# Antibody Fv substitutions against a Rhizobium BON domain-containing protein

The target is a BON domain-containing protein from an unclassified Rhizobium, possibly a single domain of it.

Target sequence: MVQLFQILTGHEDQCERGHSQSSMRAAIESALSADPDLDCTEITVTMLGQYAVLEGFAHSAGDIVRAMMIAEDVVGQGNVQSRMLRR

Starting Fv, with heavy (HC) and light (LC) chains each numbered sequentially: VH: EVQLVESGGGLVQPGGSLRLSCAASGFTFSNYFMHWVRQAPGKGLEWVASIDGEGDGASYADSVKGRFTISADTSKNTAYLQMNSLRAEDTAVYYCARDEQDLGSTGPQSYGPGYWGQGTLVTVSS VL: DIQMTQSPSSLSASVGDRVTITCRASQSINDYLAWYQQKPGKAPKLLIYSATSLQSGVPSRFSGSRSGTDFTLTISSLQPEDFATYYCQQLKSATRIYTFGQGTKVEIK

The predicted pose of the binder on its target:
Amino acid sequence: MVQLFQILTGHEDQCERGHSQSSMRAAIESALSADPDLDCTEITVTMLGQYAVLEGFAHSAGDIVRAMMIAEDVVGQGNVQSRMLRR
Amino acid sequence: EVQLVESGGGLVQPGGSLRLSCAASGFTFSNYFMHWVRQAPGKGLEWVASIDGEGDGASYADSVKGRFTISADTSKNTAYLQMNSLRAEDTAVYYCARDEQDLGSTGPQSYGPGYWGQGTLVTVSS
Amino acid sequence: DIQMTQSPSSLSASVGDRVTITCRASQSINDYLAWYQQKPGKAPKLLIYSATSLQSGVPSRFSGSRSGTDFTLTISSLQPEDFATYYCQQLKSATRIYTFGQGTKVEIK
Repeated sequence: MVQLFQILTGHEDQCERGHSQSSMRAAIESALSADPDLDCTEITVTMLGQYAVLEGFAHSAGDIVRAMMIAEDVVGQGNVQSRMLRR
Repeated sequence: EVQLVESGGGLVQPGGSLRLSCAASGFTFSNYFMHWVRQAPGKGLEWVASIDGEGDGASYADSVKGRFTISADTSKNTAYLQMNSLRAEDTAVYYCARDEQDLGSTGPQSYGPGYWGQGTLVTVSS
Repeated sequence: DIQMTQSPSSLSASVGDRVTITCRASQSINDYLAWYQQKPGKAPKLLIYSATSLQSGVPSRFSGSRSGTDFTLTISSLQPEDFATYYCQQLKSATRIYTFGQGTKVEIK
């Protein structure tokens, strides 16, 4: 059972296509937006406690790996999974 | 058996161009990152450029940005390094290498180049 | 950019000695670090991946460790075939940069 998730204040930006209600989700979305070479506009972040799932689309398989490593910096090693596809 | 064979090296004058090829066999090319790594005579290893096996996600060392272009042709299992505006400091043995990162993985991992070619010498001299 | 500071630049040791080589990353790279051995005229050989994992076919006298941004390659009992230059490389793909350390030349005394 994951620990109670602490909510952090998020930002609106390209990757936060709406309003974030999770501080951890918002932190991931902000970090993805901060990468100037990553198109994160079709990446969706879902939180299960401190476990993050990235879904949607990226431009390359390499960008999928990069997005996962960005999220890993927020939630910790071993707490990221991808269901993204290349488009 | 995994094999990487570089070709295209040679002698070129400053300001000239060369195109290096890395012919790969023995694995599913689209599943891996490919790297170019160079080593000037008597010097250490310098990472030059990387690309995924689908031909996307290219990245470059600052020393070569704007002059070198990495590419990949998945149908030929071949990575390329187009080198333009060559300088004397580009003189090196150029290795291609396969990163052991499996791009189909569901978690982030990086293993680094586990298979290397024999290298091809590029000499930039008047 | 991530800087990799490798030390020492060279060392002399005797067969049987314990040899330690270090790399320091200028920022966190998690476990995304590899160690390589290179002999003159040859391509590098991967020894350690993911900071601590021994590559297949590499003798167990080689080991890697991590403490924060400090990474260590250890040869527990140096053998004659271990005279080579050793490199670390950071491999955090999120940075899009894959920096090598400067290298450590290990020479027999």

All structures and effects on binding described here are computed predictions, not measurements.

## Mutant 1: HC A58P and LC D31F

If HC A58P and LC D31F are made, the Fv is predicted to bind better than the starting design. In CDR-L1, D31 hydrogen-bonds to target Q77, whereas F31 packs against both Q77 and E72, plausibly also relieving repulsion between two acids. HC position 58 has no stable contact in either form. The pose shifts, bringing HC F33 onto target A61 and V65, while HC D56 and G57 lose contacts with target S60 and R66. Neither substitution can be credited alone, and both enter the running best.

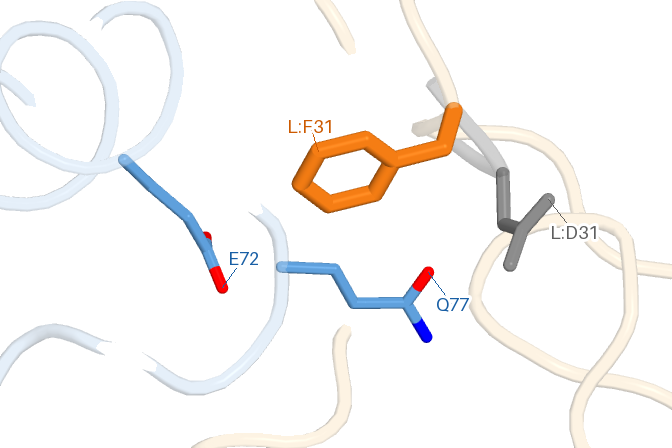
LC D31F beside target E72 and Q77, with the old side chain gray, the new one orange and target residues blue. Here and below, any dashes link polar atoms that lie close in one sampled model; a bond that most other predictions lack is treated as absent in the text.

## Mutant 2: LC R96T

The LC R96T variant's predicted engagement with the target remains steady. In the starting pose, this CDR-L3 arginine forms salt bridges with target D35 and D63, but in the running best it only grazes G62, so there is probably little to lose. T96 makes no lasting contact, although LC S50 now meets target Q77. The substitution is not kept.

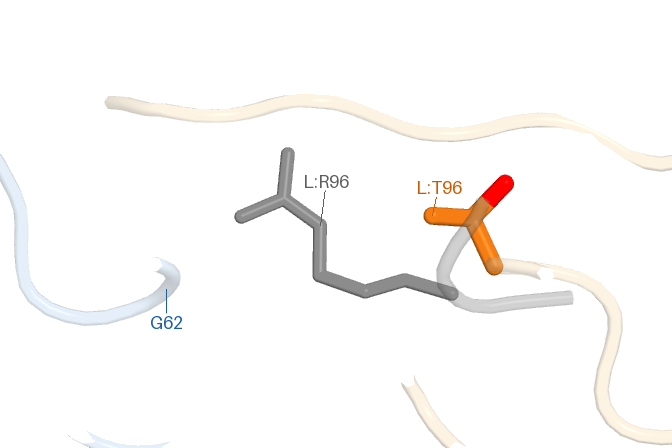
LC R96T with target G62.

## Mutant 3: HC G57S

Under HC G57S, predicted affinity rises sharply. G57 in CDR-H2 has no stable contact, whereas S57 hydrogen-bonds to the backbone of target A61 and G62. Neighbouring HC D56 also regains its packing on target S60 and bonds to the A61 backbone, though LC Y32 loses a bond to the M69 backbone. A small hydroxyl side chain appears well suited to the accessible main chain of these helical residues. S57 joins the running best.

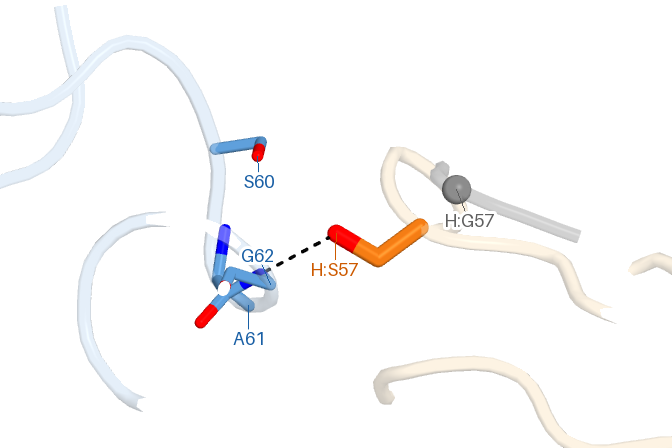
HC G57S with target S60, A61 and G62.

## Mutant 4: HC D56L

HC D56L is modelled as a far worse binder. D56 packs on target S60, hydrogen-bonds to the A61 backbone and forms a salt bridge with R86, and L56 keeps none of these contacts. Leucine is similar in shape but has neither charge nor a side-chain acceptor, which probably explains the loss. D56 stays.

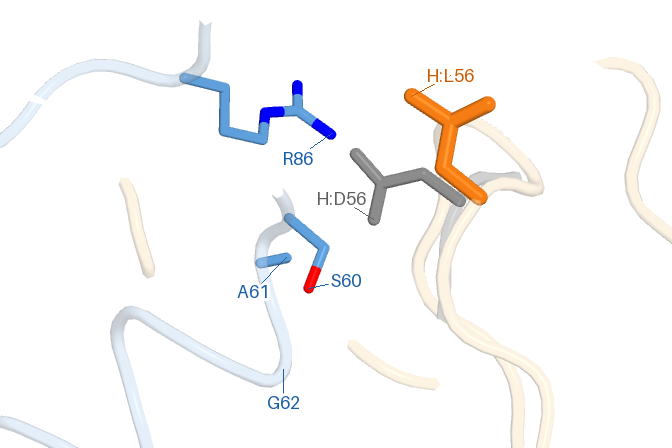
HC D56L with target S60, A61, G62 and R86.

## Mutant 5: HC P113M

If HC P113M is introduced, the Fv is expected to bind better. Neither residue has a stable target contact at this CDR-H3 position, so the effect is presumably indirect, perhaps through loop conformation. HC L103 gains packing on target I64, and HC P108 on G78. LC Y32 switches its hydrogen bond from target E72 to D73, while LC S93 leaves M69. M113 is carried into the running best.

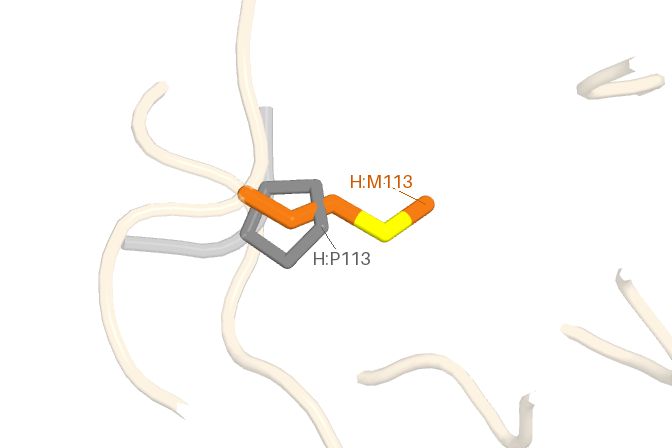
HC P113M, with no target residue near enough to be drawn.

## Mutant 6: HC E54N and HC P108W

With HC E54N and HC P108W together, predicted engagement fades sharply. E54 in CDR-H2 packs and forms a salt bridge with target R86, which N54 hardly reaches. P108 in CDR-H3 rests on target G78, whereas the much larger W108 only brushes G78 and V80. HC D56 also loses its contacts with target S60 and A61, and HC L103 leaves I64. The damage cannot be assigned to one substitution, and both are dropped.

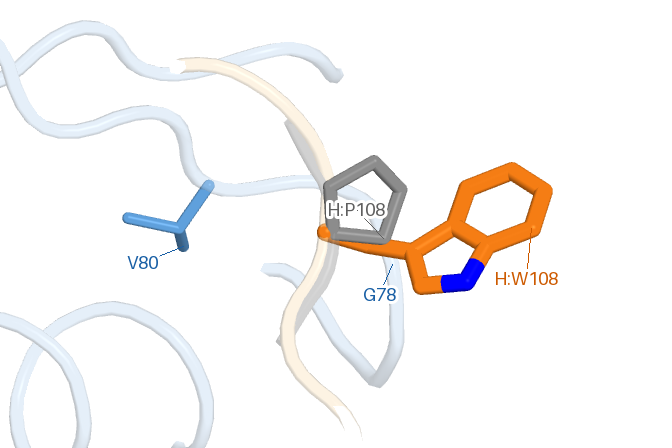
HC P108W with target G78 and V80.

## Mutant 7: LC Y32F

Under LC Y32F, computed affinity falls steeply. Y32 in CDR-L1 packs on the helical target residues M69 and D73 and hydrogen-bonds to D73. F32 lacks only the hydroxyl, yet retains just the M69 contact, suggesting that this group anchors the ring to the acid. LC A94 also loses its packing on target R66 and M69, and a backbone bond gained between HC T106 and target S82 does not compensate. Y32 is retained.

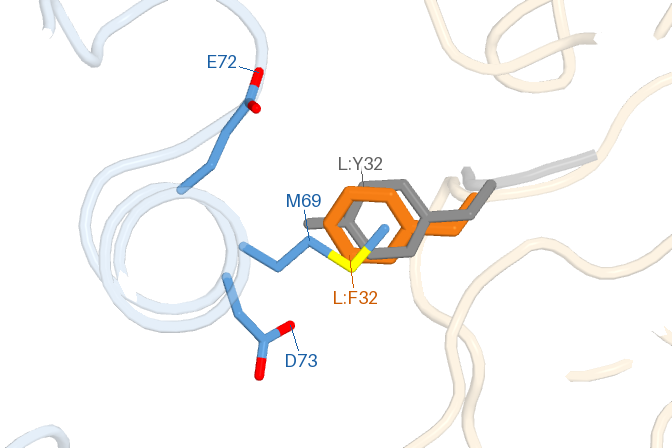
LC Y32F with target M69, E72 and D73.

## Mutant 8: LC F31N

LC F31N is predicted to be a worse binder. F31 lies against target E72 and Q77, whereas the smaller N31 makes only marginal contact with Q77. LC Y32 gains contacts with both residues, but not enough to offset the change. As asparagine is also uncharged, the value of F31 seems to include its broad packing surface, beyond the mere absence of an acid. F31 stays.

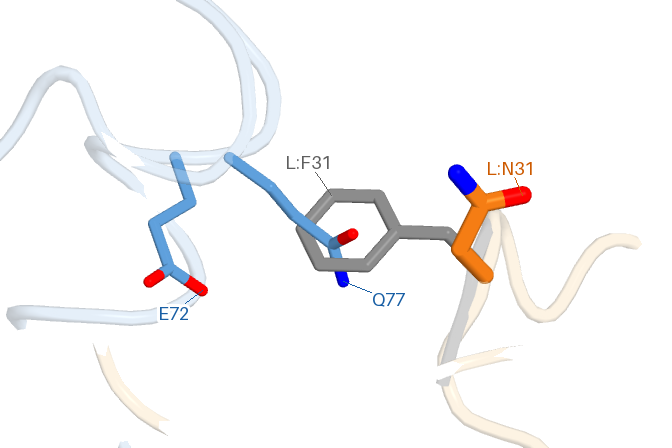
LC F31N with target E72 and Q77.

## Mutant 9: HC D52L

If HC D52L is made, the Fv is expected to bind less well. D52 in CDR-H2 packs on target A61 and forms a salt bridge with R86, and L52 preserves only the packing. HC S30 loses its backbone bond to R86 and HC E54 its packing there, so the aspartate may position this arginine for several partners. HC L103 also leaves target I64. The running best is unchanged.

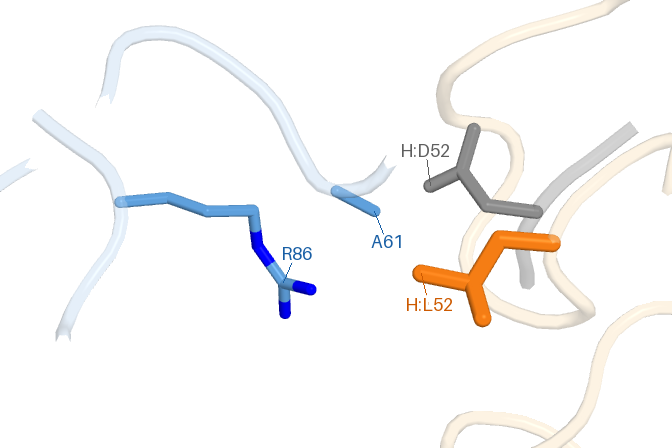
HC D52L with target A61 and R86.

## Mutant 10: LC L91M

The LC L91M variant's modelled engagement is essentially unchanged. Leucine and methionine at this CDR-L3 position both make only glancing contact with target M69. Exchanging hydrophobic side chains of similar size appears to add no useful packing, and L91 remains.

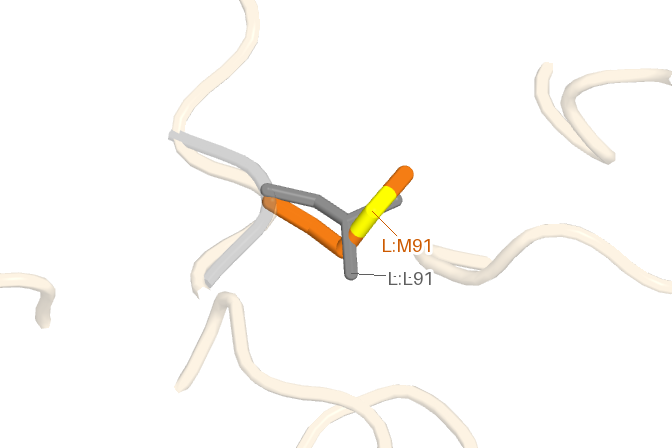
LC L91M, with no target residue near enough to be drawn.

## Mutant 11: LC Y32N

Under LC Y32N, predicted affinity drops substantially. N32 still packs on target M69 but loses both the packing and the hydrogen bond to D73. Asparagine can donate hydrogen bonds, but is probably too short to reach the acid. LC F31 also leaves target E72 and LC K92 leaves M69, although LC S93 regains contact with M69. The substitution is rejected.

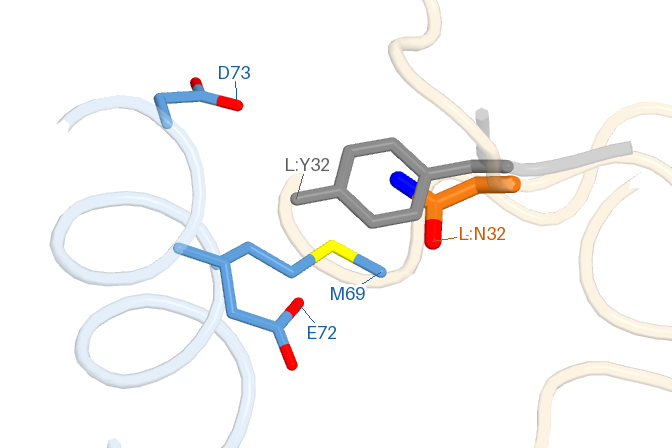
LC Y32N with target M69, E72 and D73.

## Mutant 12: HC F33I and LC A94M

HC F33I combined with LC A94M gives a far worse predicted binder. In the running best, F33 in CDR-H1 packs on target A61 and V65, while A94 in CDR-L3 packs on R66 and M69 and hydrogen-bonds to R66 through its backbone. The mutant cannot be placed reliably on the target, so its contacts are unknown. Loss of the ring, crowding by methionine or both could be responsible. Neither substitution is kept.

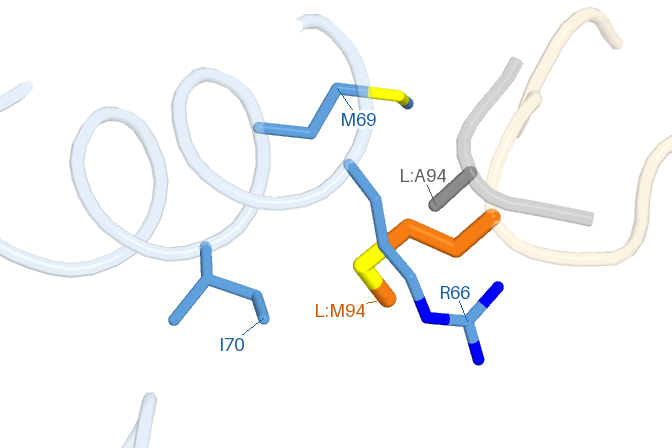
LC A94M with target R66, M69 and I70.

## Mutant 13: LC Y32L

If LC Y32L is made, the Fv is predicted to bind far more weakly. Like phenylalanine and asparagine, leucine keeps the packing on target M69 and loses D73. The shared pattern suggests that contact with M69 is insufficient, and that tyrosine succeeds by combining reach with a hydrogen-bond donor. Y32 again stays.

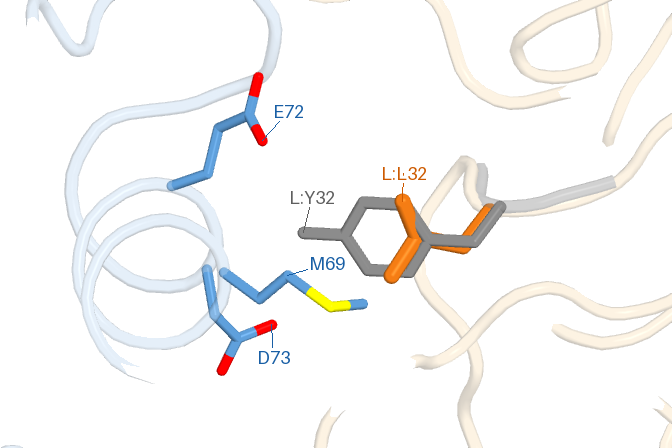
LC Y32L with target M69, E72 and D73.

## Mutant 14: HC E54P

The HC E54P variant's predicted engagement holds level. P54 gives up the salt bridge with target R86 but still packs against it. This charge appears dispensable, perhaps because HC D52 and D56 already pair with the arginine. Loss of the same salt bridge is therefore unlikely to explain mutant 6 by itself. E54 remains in the running best.

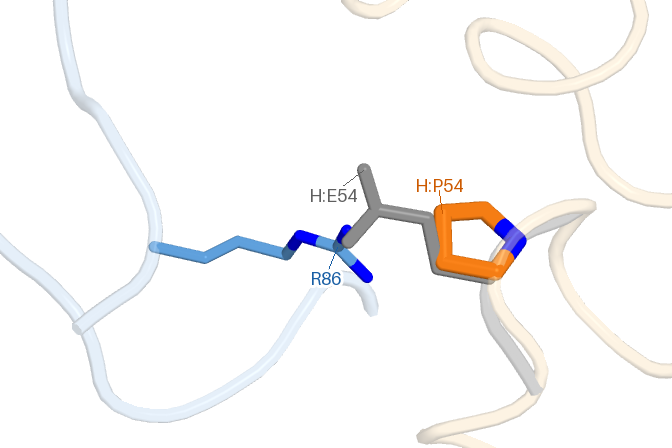
HC E54P with target R86.

## Mutant 15: HC D56Q

Under HC D56Q, computed affinity goes down. Q56 keeps none of the aspartate's contacts with target S60, A61 and R86. Glutamine is polar but longer and neutral, so the site appears to need a short acid. The predicted penalty is smaller than with leucine, a difference the contacts do not explain. D56 is retained.

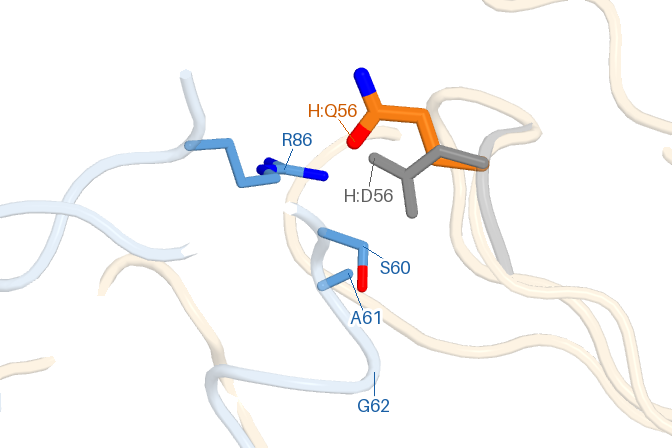
HC D56Q with target S60, A61, G62 and R86.

## Mutant 16: HC S30A

HC S30A is modelled as a neutral change. This CDR-H1 residue hydrogen-bonds to target R86 through its backbone, and A30 does the same, so the serine hydroxyl seems unnecessary. The running best keeps S30.

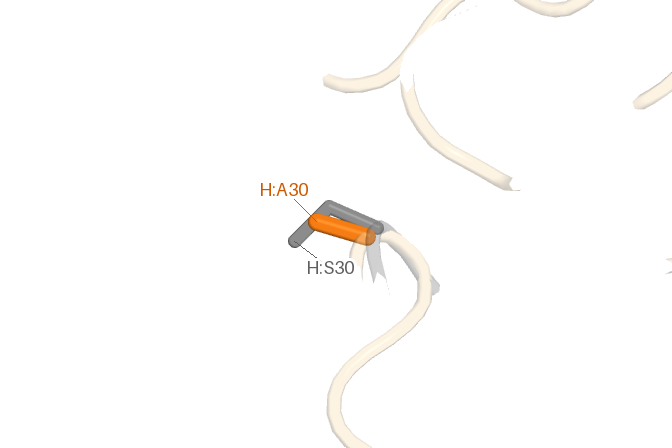
HC S30A, with no target residue near enough to be drawn.

## Mutant 17: LC S53T

If LC S53T is made, the Fv is expected to bind about equally well. Both residues at this CDR-L2 position only skim target Q77, and the added methyl group finds no new contact. The substitution is not adopted.

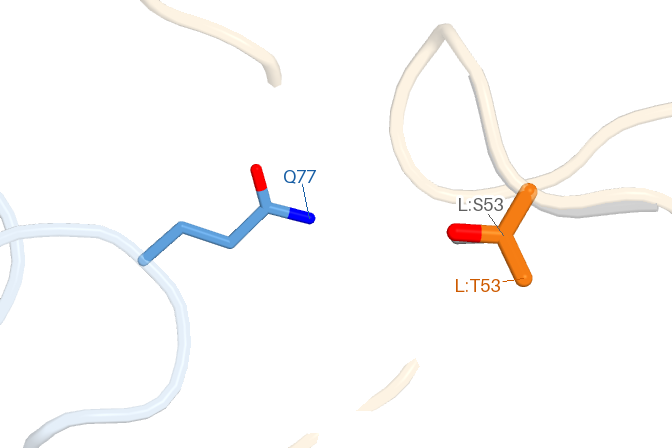
LC S53T with target Q77.

## Mutant 18: HC S30N and HC S105T

With HC S30N and HC S105T, predicted engagement stays about the same. N30 preserves the backbone bond to target R86, as alanine does. In CDR-H3, T105 remains at the edge of contact with the target strand residue S82, just like S105. Neither substitution is carried forward.

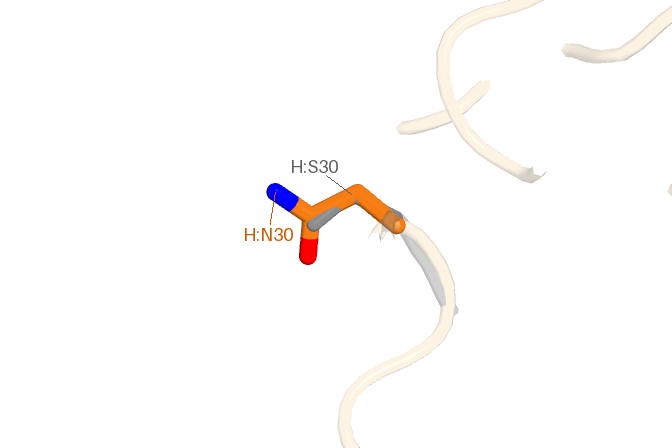
HC S30N, with no target residue near enough to be drawn.

## Final design and target preferences

The best design is mutant 5, which carries HC G57S, HC A58P, HC P113M and LC D31F. It is predicted to bind far better than the starting Fv, with a confidently modelled interface.

Final sequence: VH: EVQLVESGGGLVQPGGSLRLSCAASGFTFSNYFMHWVRQAPGKGLEWVASIDGEGDSPSYADSVKGRFTISADTSKNTAYLQMNSLRAEDTAVYYCARDEQDLGSTGPQSYGMGYWGQGTLVTVSS VL: DIQMTQSPSSLSASVGDRVTITCRASQSINFYLAWYQQKPGKAPKLLIYSATSLQSGVPSRFSGSRSGTDFTLTISSLQPEDFATYYCQQLKSATRIYTFGQGTKVEIK

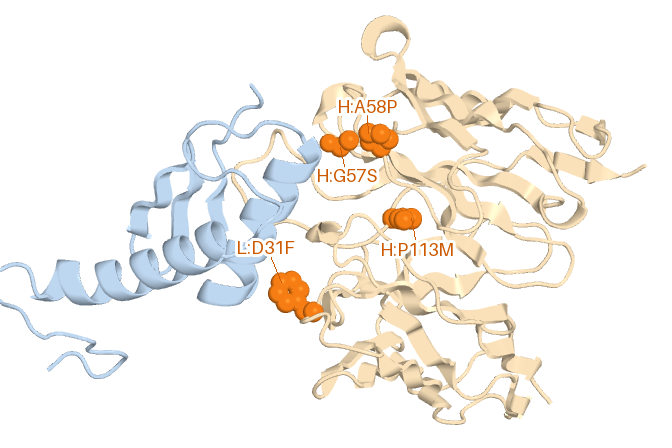
The final complex, with the target pale blue, the binder pale orange and side chains that differ from the start as orange spheres.

The predictions favor a binder that covers the helical target surface from A61 to D73 and holds it with polar contacts at both ends. At one end, they favor short acids at HC 52 and 56 for target R86, and serine at HC 57 for the backbone around G62. At the other, they favor tyrosine at LC 32 to span target M69 and D73, and phenylalanine at LC 31 against E72 and Q77. Between these anchors, HC F33, L103 and Y111 and LC A94 pack on target A61, I64, V65, R66 and M69, although none is tested alone. Methionine is preferred to proline at HC 113, apparently for indirect reasons.

The changes to avoid are neutral replacements of HC D52 or D56, loss of the LC Y32 hydroxyl, and a small polar residue at LC 31. The pairs HC E54N with HC P108W and HC F33I with LC A94M are also disfavored. HC 30 and 105 and LC 53, 91 and 96 tolerate the substitutions tried, as HC 54 tolerates proline, but none of these brings a predicted gain.